Biochemist: A glutamate at the very end of the target, a DUF302 domain-containing protein, marks the site modelled for this antibody Fv.

The target sequence is: MEALDLLKRFDDLIKSIEIIEYNEEERVSKLKIRVLLFDNSILWVREVKIREKLIAYSYYWLRSNGKIIIGWDNAPHHREISTFPHHKHVGKNIEPSHETNLEDVLEFIHSFYFE

The starting antibody is: VH: EVQLVESGGGLVQPGGSLRLSCAASGFTVGLYNMNWVRQAPGKGLEWVGEIYSRAKGSTTHYAESVKGRFTISRDDSKNSLYLQMNSLKTEDTAVYYCARIPRRVFFGIPKRVLQEPWGQGTTVTVSS VL: DIVMTQTPLSLSVTPGQPASISCKSSQSLLYDDGNSRLNWVLQKPGQSPQRLIYETSNRDSGVPDRFSGSGSGTDFTLKISRVEAEDVGVYYCMQVYSLITFGQGTKLEIK

Here is the predicted structure of the unmutated complex.
Amino acid sequence: MEALDLLKRFDDLIKSIEIIEYNEEERVSKLKIRVLLFDNSILWVREVKIREKLIAYSYYWLRSNGKIIIGWDNAPHHREISTFPHHKHVGKNIEPSHETNLEDVLEFIHSFYFE
Amino acid sequence: EVQLVESGGGLVQPGGSLRLSCAASGFTVGLYNMNWVRQAPGKGLEWVGEIYSRAKGSTTHYAESVKGRFTISRDDSKNSLYLQMNSLKTEDTAVYYCARIPRRVFFGIPKRVLQEPWGQGTTVTVSS
Amino acid sequence: DIVMTQTPLSLSVTPGQPASISCKSSQSLLYDDGNSRLNWVLQKPGQSPQRLIYETSNRDSGVPDRFSGSGSGTDFTLKISRVEAEDVGVYYCMQVYSLITFGQGTKLEIK
Repeated sequence: MEALDLLKRFDDLIKSIEIIEYNEEERVSKLKIRVLLFDNSILWVREVKIREKLIAYSYYWLRSNGKIIIGWDNAPHHREISTFPHHKHVGKNIEPSHETNLEDVLEFIHSFYFE
Repeated sequence: EVQLVESGGGLVQPGGSLRLSCAASGFTVGLYNMNWVRQAPGKGLEWVGEIYSRAKGSTTHYAESVKGRFTISRDDSKNSLYLQMNSLKTEDTAVYYCARIPRRVFFGIPKRVLQEPWGQGTTVTVSS
Repeated sequence: DIVMTQTPLSLSVTPGQPASISCKSSQSLLYDDGNSRLNWVLQKPGQSPQRLIYETSNRDSGVPDRFSGSGSGTDFTLKISRVEAEDVGVYYCMQVYSLITFGQGTKLEIK
């Protein structure tokens, strides 16, 4: 699984990984992972791929109490955003975000902790 | 165990070019700012330049003495850092080190102390 | 652009005696988290540089407690309470506030 190989490269950031859901058919894969970071913050990883193409993603970085630090997703609910359907949640706010992937999200979080 | 190993040093004439390599192991080089530092014979350490992490756009910065002549690059697939040196001068004669030099060493709670690995150096001699 | 001025440039010390090295920056290294971005680096003879002190006063792993760093803003000091033979080498202050610059180095020798 590509996501697990990727997560192994960030072991200085990660305390533990829990696979919540993994379903794979010939054309469709669905993935849900809970990533516990070293400071007890949580990264929720959700991906849907059709024929290896990432169609839907949700990467939510939460404080230990469950409040959103930053959430990246492409759910089509925010048509006003210049990067529609791609956007990010920063606390309670919704901001533009270009299309992203798990590697870019992990690199962003890593750079926040390790300058 | 984190390690950096430089290679590619040698003898070159003034005006020549040389490319140095730095192979990283035990960490992913694109996740950190990486630096080149040099030391002329009998002299102190001199910062040459840096390349920022991928998340910071892999931007580069250089000491004034090398700006326009030296270029830092990174190959993530080889986990390696490079220094392309052009228009070499005799004053570029030095041992060249690659290093991971963190700006901030620990973050958050619990605190983490980031290591600062240095390579063993590779010697560049610019002489006619 | 930040200039680091290190004094003295050379020390010759009898074993067991203290040593003190001064480092001054051309501008404040104090960051908004209350820490000054000043490190101390030792280069032992024939070796690569190694970090001794980070963020002014914190000893790196494995560094003996006879080494201590102090200062803030523009004025910094490295002290060795009792110099030992293995302490010989060149000591550099290094600022990591804006780009990276080194002091000239202080060569420590045993008398």

How do they meet?

Structural biologist: Mostly through the heavy-chain loops, which face the target's last helix and that terminal Glu115. Every structure and outcome here is computed rather than measured. H: and L: mark the antibody's heavy and light chains, each numbered sequentially, and unprefixed residues belong to the target.

Biochemist: Is it fair to say that H:Leu31Glu outperforms the starting design?

Structural biologist: No, it is predicted to do far worse. This CDR-H1 leucine rests against Phe10, Glu107 and His110, and with glutamate no reliable complex emerges. Replacing a hydrophobic contact with a negative charge beside Glu107 is the likely problem.

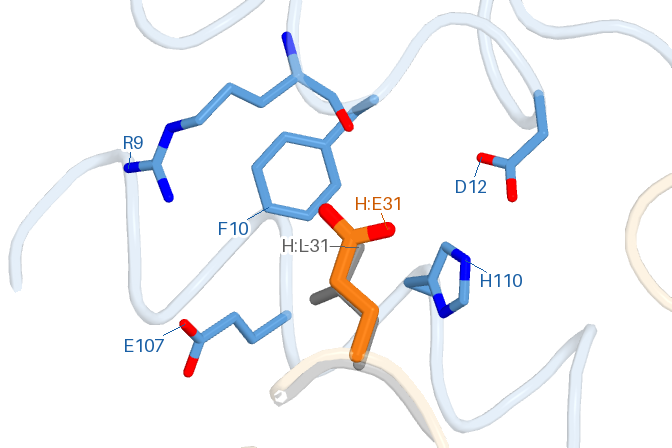
H:Leu31Glu overlaid on the earlier pose, with the old side chain gray, the new one orange, and target residues including Phe10, Glu107 and His110 blue. Dashes in these pictures mark polar contacts in a single prediction; the text goes by what most predictions agree on, which may be fewer bonds.

Biochemist: Is H:Arg112Val likely to strengthen binding?

Structural biologist: No, it is expected to weaken it greatly. The CDR-H3 arginine hydrogen-bonds to the Asp12 backbone and leans on Phe38. The valine design has no dependable placement, so I can't separate the loss of those contacts from a poor fit of the branched side chain.

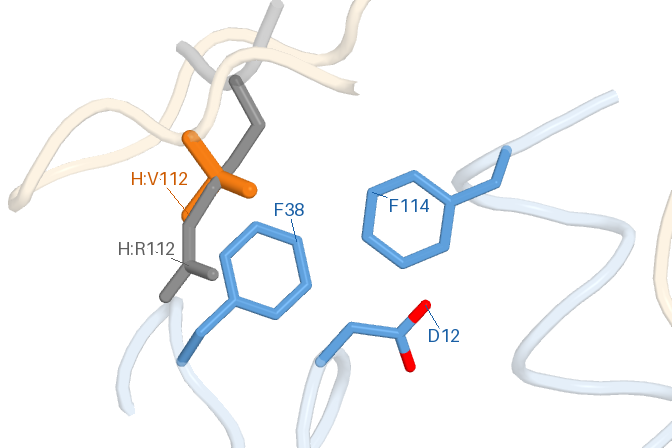
H:Arg112Val beside target Asp12, Phe38 and Phe114.

Biochemist: Would you keep H:Arg54Tyr or drop it?

Structural biologist: Either way, predicted binding hardly shifts, so the running best stays. In CDR-H2, tyrosine gives up the arginine's salt bridges to Glu103 and Glu107 but still lies against Glu107. Elsewhere, H:Lys56 pairs with Glu115, H:Phe106 meets Tyr113 and H:Ile109 meets Phe114, while H:Arg103 leaves Glu115 and H:Phe107 leaves Tyr113 and Phe114. These gains and losses may cancel.

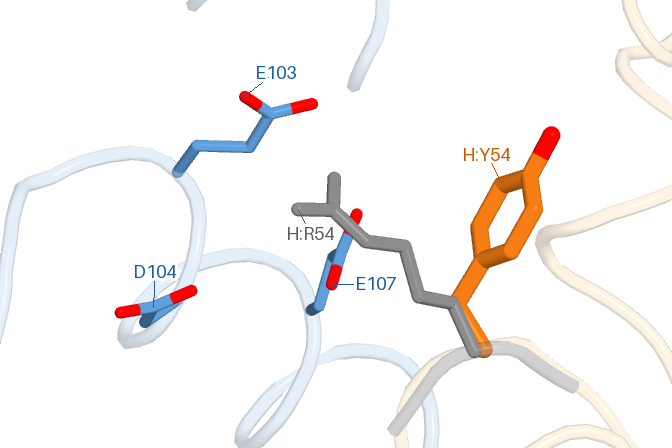
H:Arg54Tyr near target Glu103, Asp104 and Glu107.

Biochemist: If we introduce H:Ala55Arg, should we expect an improvement?

Structural biologist: No, expect a decline. The CDR-H2 alanine sits against Glu107. Arginine offers a complementary charge, yet the antibody finds no convincing orientation, which suggests too little room for a long side chain.

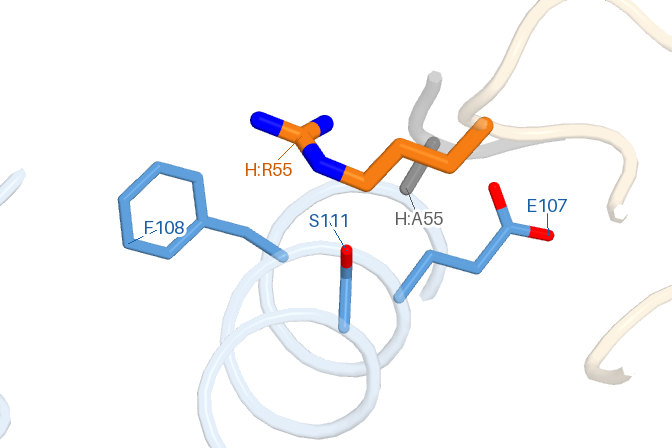
H:Ala55Arg with target Glu107, Phe108 and Ser111.

Biochemist: How does H:Arg112Gly change affinity?

Structural biologist: Predicted affinity is about the same, and the mutation isn't carried forward. Glycine loses Asp12 and Phe38 and makes no lasting contact of its own. The antibody shifts, bringing H:Lys56 to Ser111, H:Phe106 to Tyr113 and H:Ile109 to Phe38, while H:Phe107 lets go of Tyr113 and Phe114. The arginine's contacts therefore look replaceable, perhaps because flexible glycine allows an adjustment that valine doesn't.

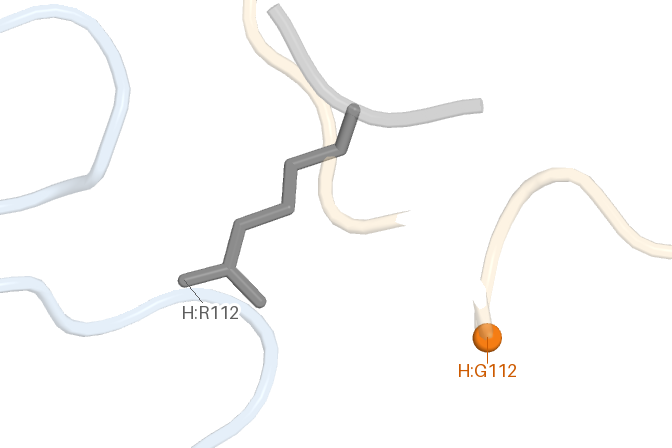
H:Arg112Gly, with the earlier antibody overlaid on the new pose and no target residue near enough to draw.

Biochemist: Does H:Ala55Tyr outperform the running best?

Structural biologist: No, it underperforms in the predictions. Alanine's close contact with Glu107 gives way to an uncertain binding arrangement. As with arginine, I suspect crowding against the helix, this time from a bulky ring.

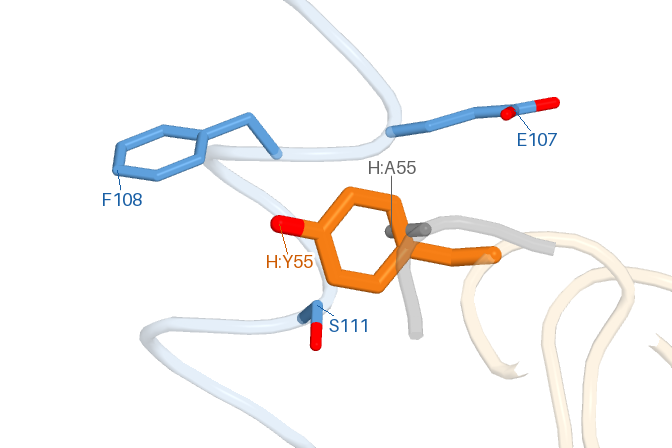
H:Ala55Tyr with target Glu107, Phe108 and Ser111.

Biochemist: Is H:Arg103Asn likely to tighten binding?

Structural biologist: No, the modelled binding is weaker. This CDR-H3 arginine lies against Glu115, whereas the asparagine design has no well-defined complex. A shorter, neutral side chain may lack both the reach and the charge to suit the target's acidic end.

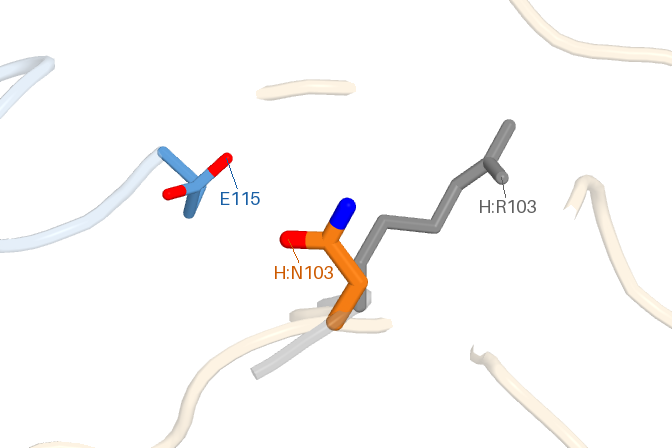
H:Arg103Asn beside target Glu115.

Biochemist: Would you keep or drop H:Arg112Tyr?

Structural biologist: Drop it; predicted binding suffers badly. No trustworthy arrangement replaces the arginine's hold on Asp12 and Phe38. Since glycine is tolerated, the trouble with tyrosine and valine may be their stiff bulk, in a spot that accepts a flexible side chain or none.

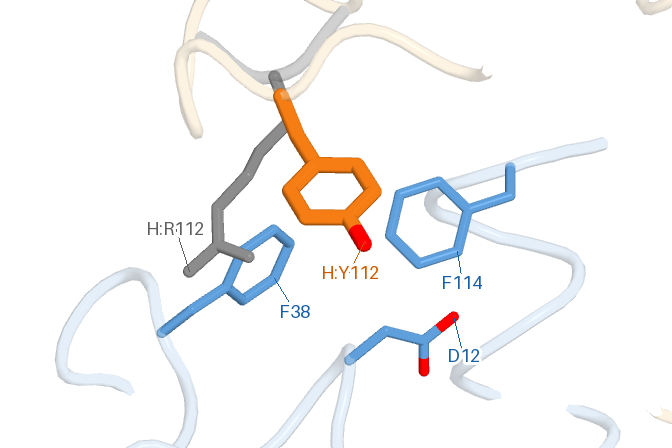
H:Arg112Tyr beside target Asp12, Phe38 and Phe114.

Biochemist: Should we expect the antibody to improve with H:Tyr32Met?

Structural biologist: No, expect a steep decline. The CDR-H1 tyrosine hydrogen-bonds to Asp12 and His110 and also presses against that histidine. The methionine design can't be placed with confidence, plausibly because it lacks both the hydroxyl and the flat ring, though I can't say which matters more.

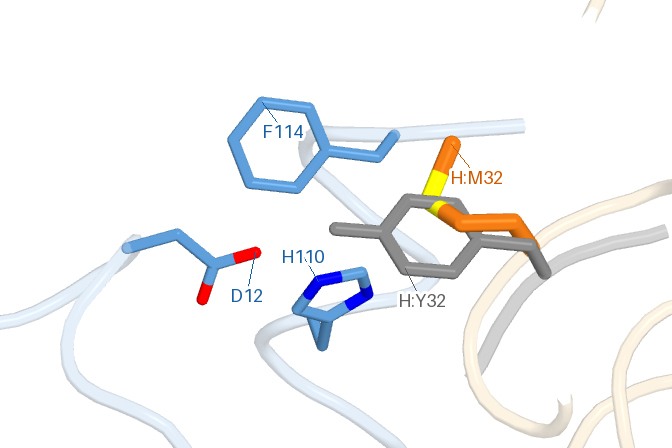
H:Tyr32Met among target Asp12, His110 and Phe114.

Biochemist: What does H:Ala55Asn do to affinity?

Structural biologist: It lowers the predicted affinity. Where alanine fits against Glu107, asparagine leaves the complex unsettled. Charged, aromatic and modest polar replacements all fare worse here, so their greater size is the simplest shared explanation.

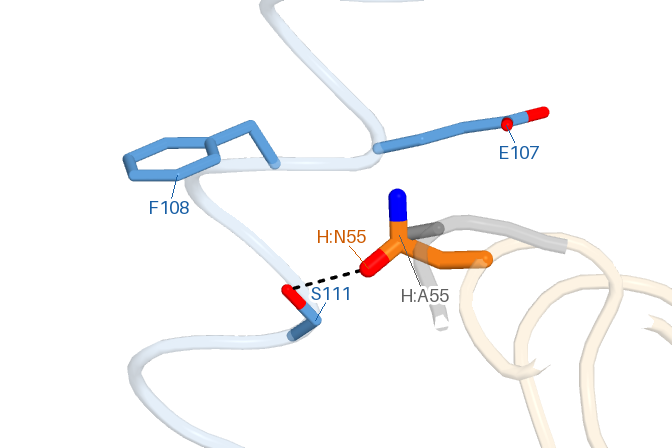
H:Ala55Asn with target Glu107, Phe108 and Ser111.

Biochemist: Would you say H:Leu31Asp binds better than the running best?

Structural biologist: No, its computed binding is far worse. Leucine nestles among Phe10, Glu107 and His110, while aspartate yields no reliable orientation. Both acids fare badly despite their different lengths, which points to lost hydrophobic contact, repulsion from Glu107, or both.

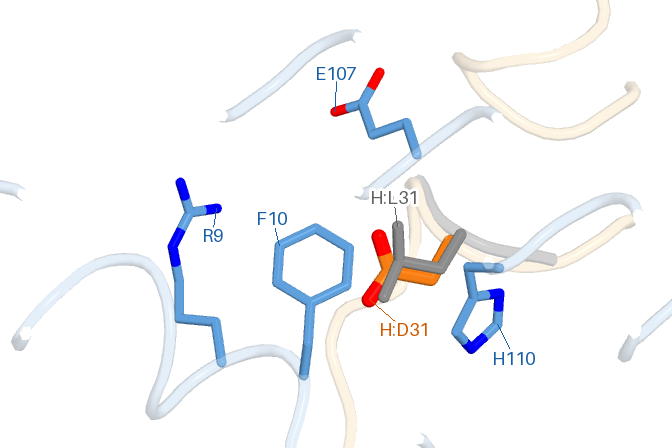
H:Leu31Asp overlaid on the earlier pose, with target Arg9, Phe10, Glu107 and His110.

Biochemist: Is H:Tyr52Arg likely to strengthen binding?

Structural biologist: Yes, that is the prediction, and this design becomes the running best. The CDR-H2 tyrosine has no consistent contact with the target, while arginine just grazes Glu115. So light a touch explains little alone, but a terminal glutamate carries both side-chain and backbone carboxylates, so a nearby positive charge may help.

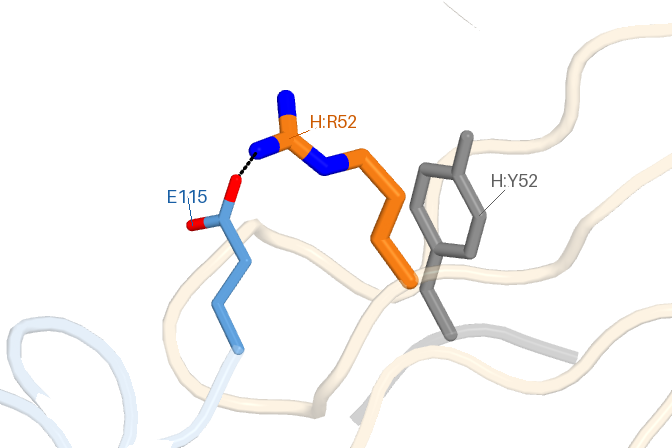
H:Tyr52Arg near target Glu115.

Biochemist: On top of that, would you keep H:Ile109Thr or drop it?

Structural biologist: Keep it; predicted binding improves, so it joins H:Tyr52Arg in the running best. Before the mutation, this CDR-H3 isoleucine rests on Phe114, and threonine holds the same contact. Elsewhere, H:Ser53 gains a hydrogen bond to Ser111. Threonine is branched like isoleucine but smaller and more polar, and it may let the loops settle more comfortably along the helix.

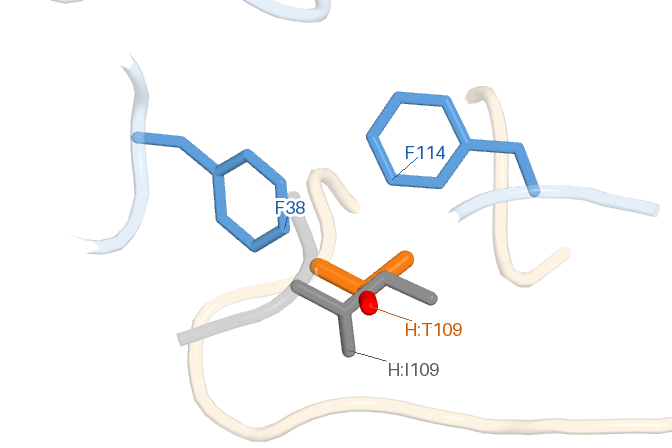
H:Ile109Thr with target Phe38 and Phe114.

Biochemist: If we add H:Asn33Ala, should we expect an improvement?

Structural biologist: No, expect a decline, so the asparagine stays. From CDR-H1 it lies against Glu115, which alanine scarcely reaches. The antibody shifts, and H:Tyr32 gains a hydrogen bond to Asp12, H:Arg52 settles against Glu115 and H:Lys56 meets Ser111. However, H:Leu31 loses His110, the H:Ser53 bond to Ser111 breaks, and so does a hydrogen bond between the backbones of H:Arg103 and Glu115. Asparagine may help hold the target's end in register.

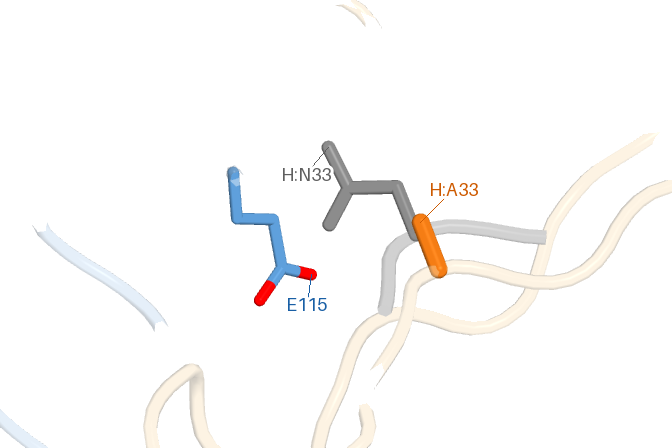
H:Asn33Ala beside target Glu115.

Biochemist: How does H:Phe107Pro change affinity?

Structural biologist: It is predicted to raise it, giving a new running best. Phenylalanine and proline alike only brush Phe38, so the contacts don't explain the gain. Proline restricts the backbone and might steady a useful shape of CDR-H3, but that is conjecture.

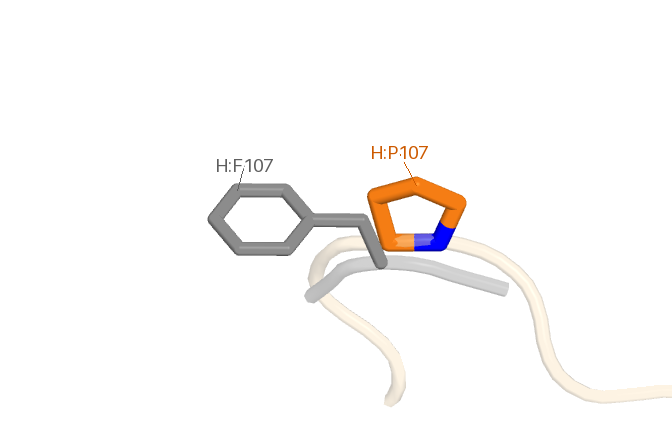
H:Phe107Pro, with no target residue close enough to draw.

Biochemist: Which design ranks highest overall?

Structural biologist: The one combining H:Tyr52Arg, H:Ile109Thr and H:Phe107Pro. It is predicted to bind far better than the start, with a confidently modelled interface.

Its sequence is: VH: EVQLVESGGGLVQPGGSLRLSCAASGFTVGLYNMNWVRQAPGKGLEWVGEIRSRAKGSTTHYAESVKGRFTISRDDSKNSLYLQMNSLKTEDTAVYYCARIPRRVFPGTPKRVLQEPWGQGTTVTVSS VL: DIVMTQTPLSLSVTPGQPASISCKSSQSLLYDDGNSRLNWVLQKPGQSPQRLIYETSNRDSGVPDRFSGSGSGTDFTLKISRVEAEDVGVYYCMQVYSLITFGQGTKLEIK

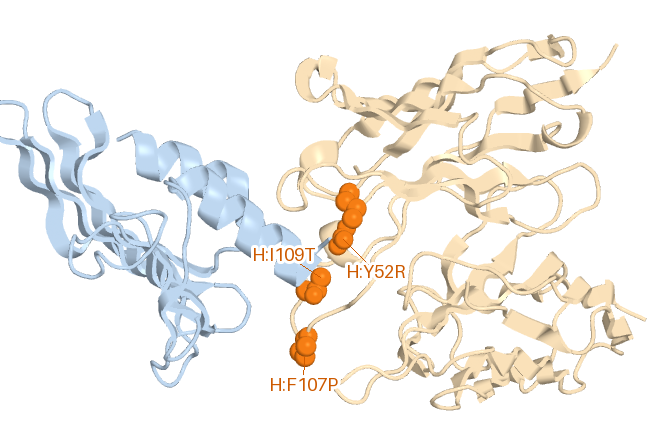
The whole final complex, with the target pale blue, the antibody pale orange and side chains that differ from the start as orange spheres.

Biochemist: So what does this target want from a binder?

Structural biologist: The predictions favor positive and polar side chains around Glu115. In the best design, H:Arg52 forms a salt bridge to it, flanked by H:Asn33 and H:Lys56. Along the helix they favor hydrophobic H:Leu31 against Phe10, Glu107 and His110, aromatic H:Tyr32 hydrogen-bonded to His110, and small H:Ala55 beside Glu107. H:Ser53 bonds to Ser111, and H:Arg54 pairs with Glu107, although tyrosine there does about as well in the starting design.

In CDR-H3 they favor proline at H:107 and compact H:Thr109 against Phe114. Nearby, H:Pro110 and H:Val113 cover Asp12 and Phe114, and aromatic H:Phe106 meets Phe38, Phe112 and Tyr113, though no mutation tests those positions directly. The predictions argue against acids at H:31, methionine at H:32, alanine at H:33, larger residues at H:55, asparagine in place of H:Arg103, and valine or tyrosine at H:112.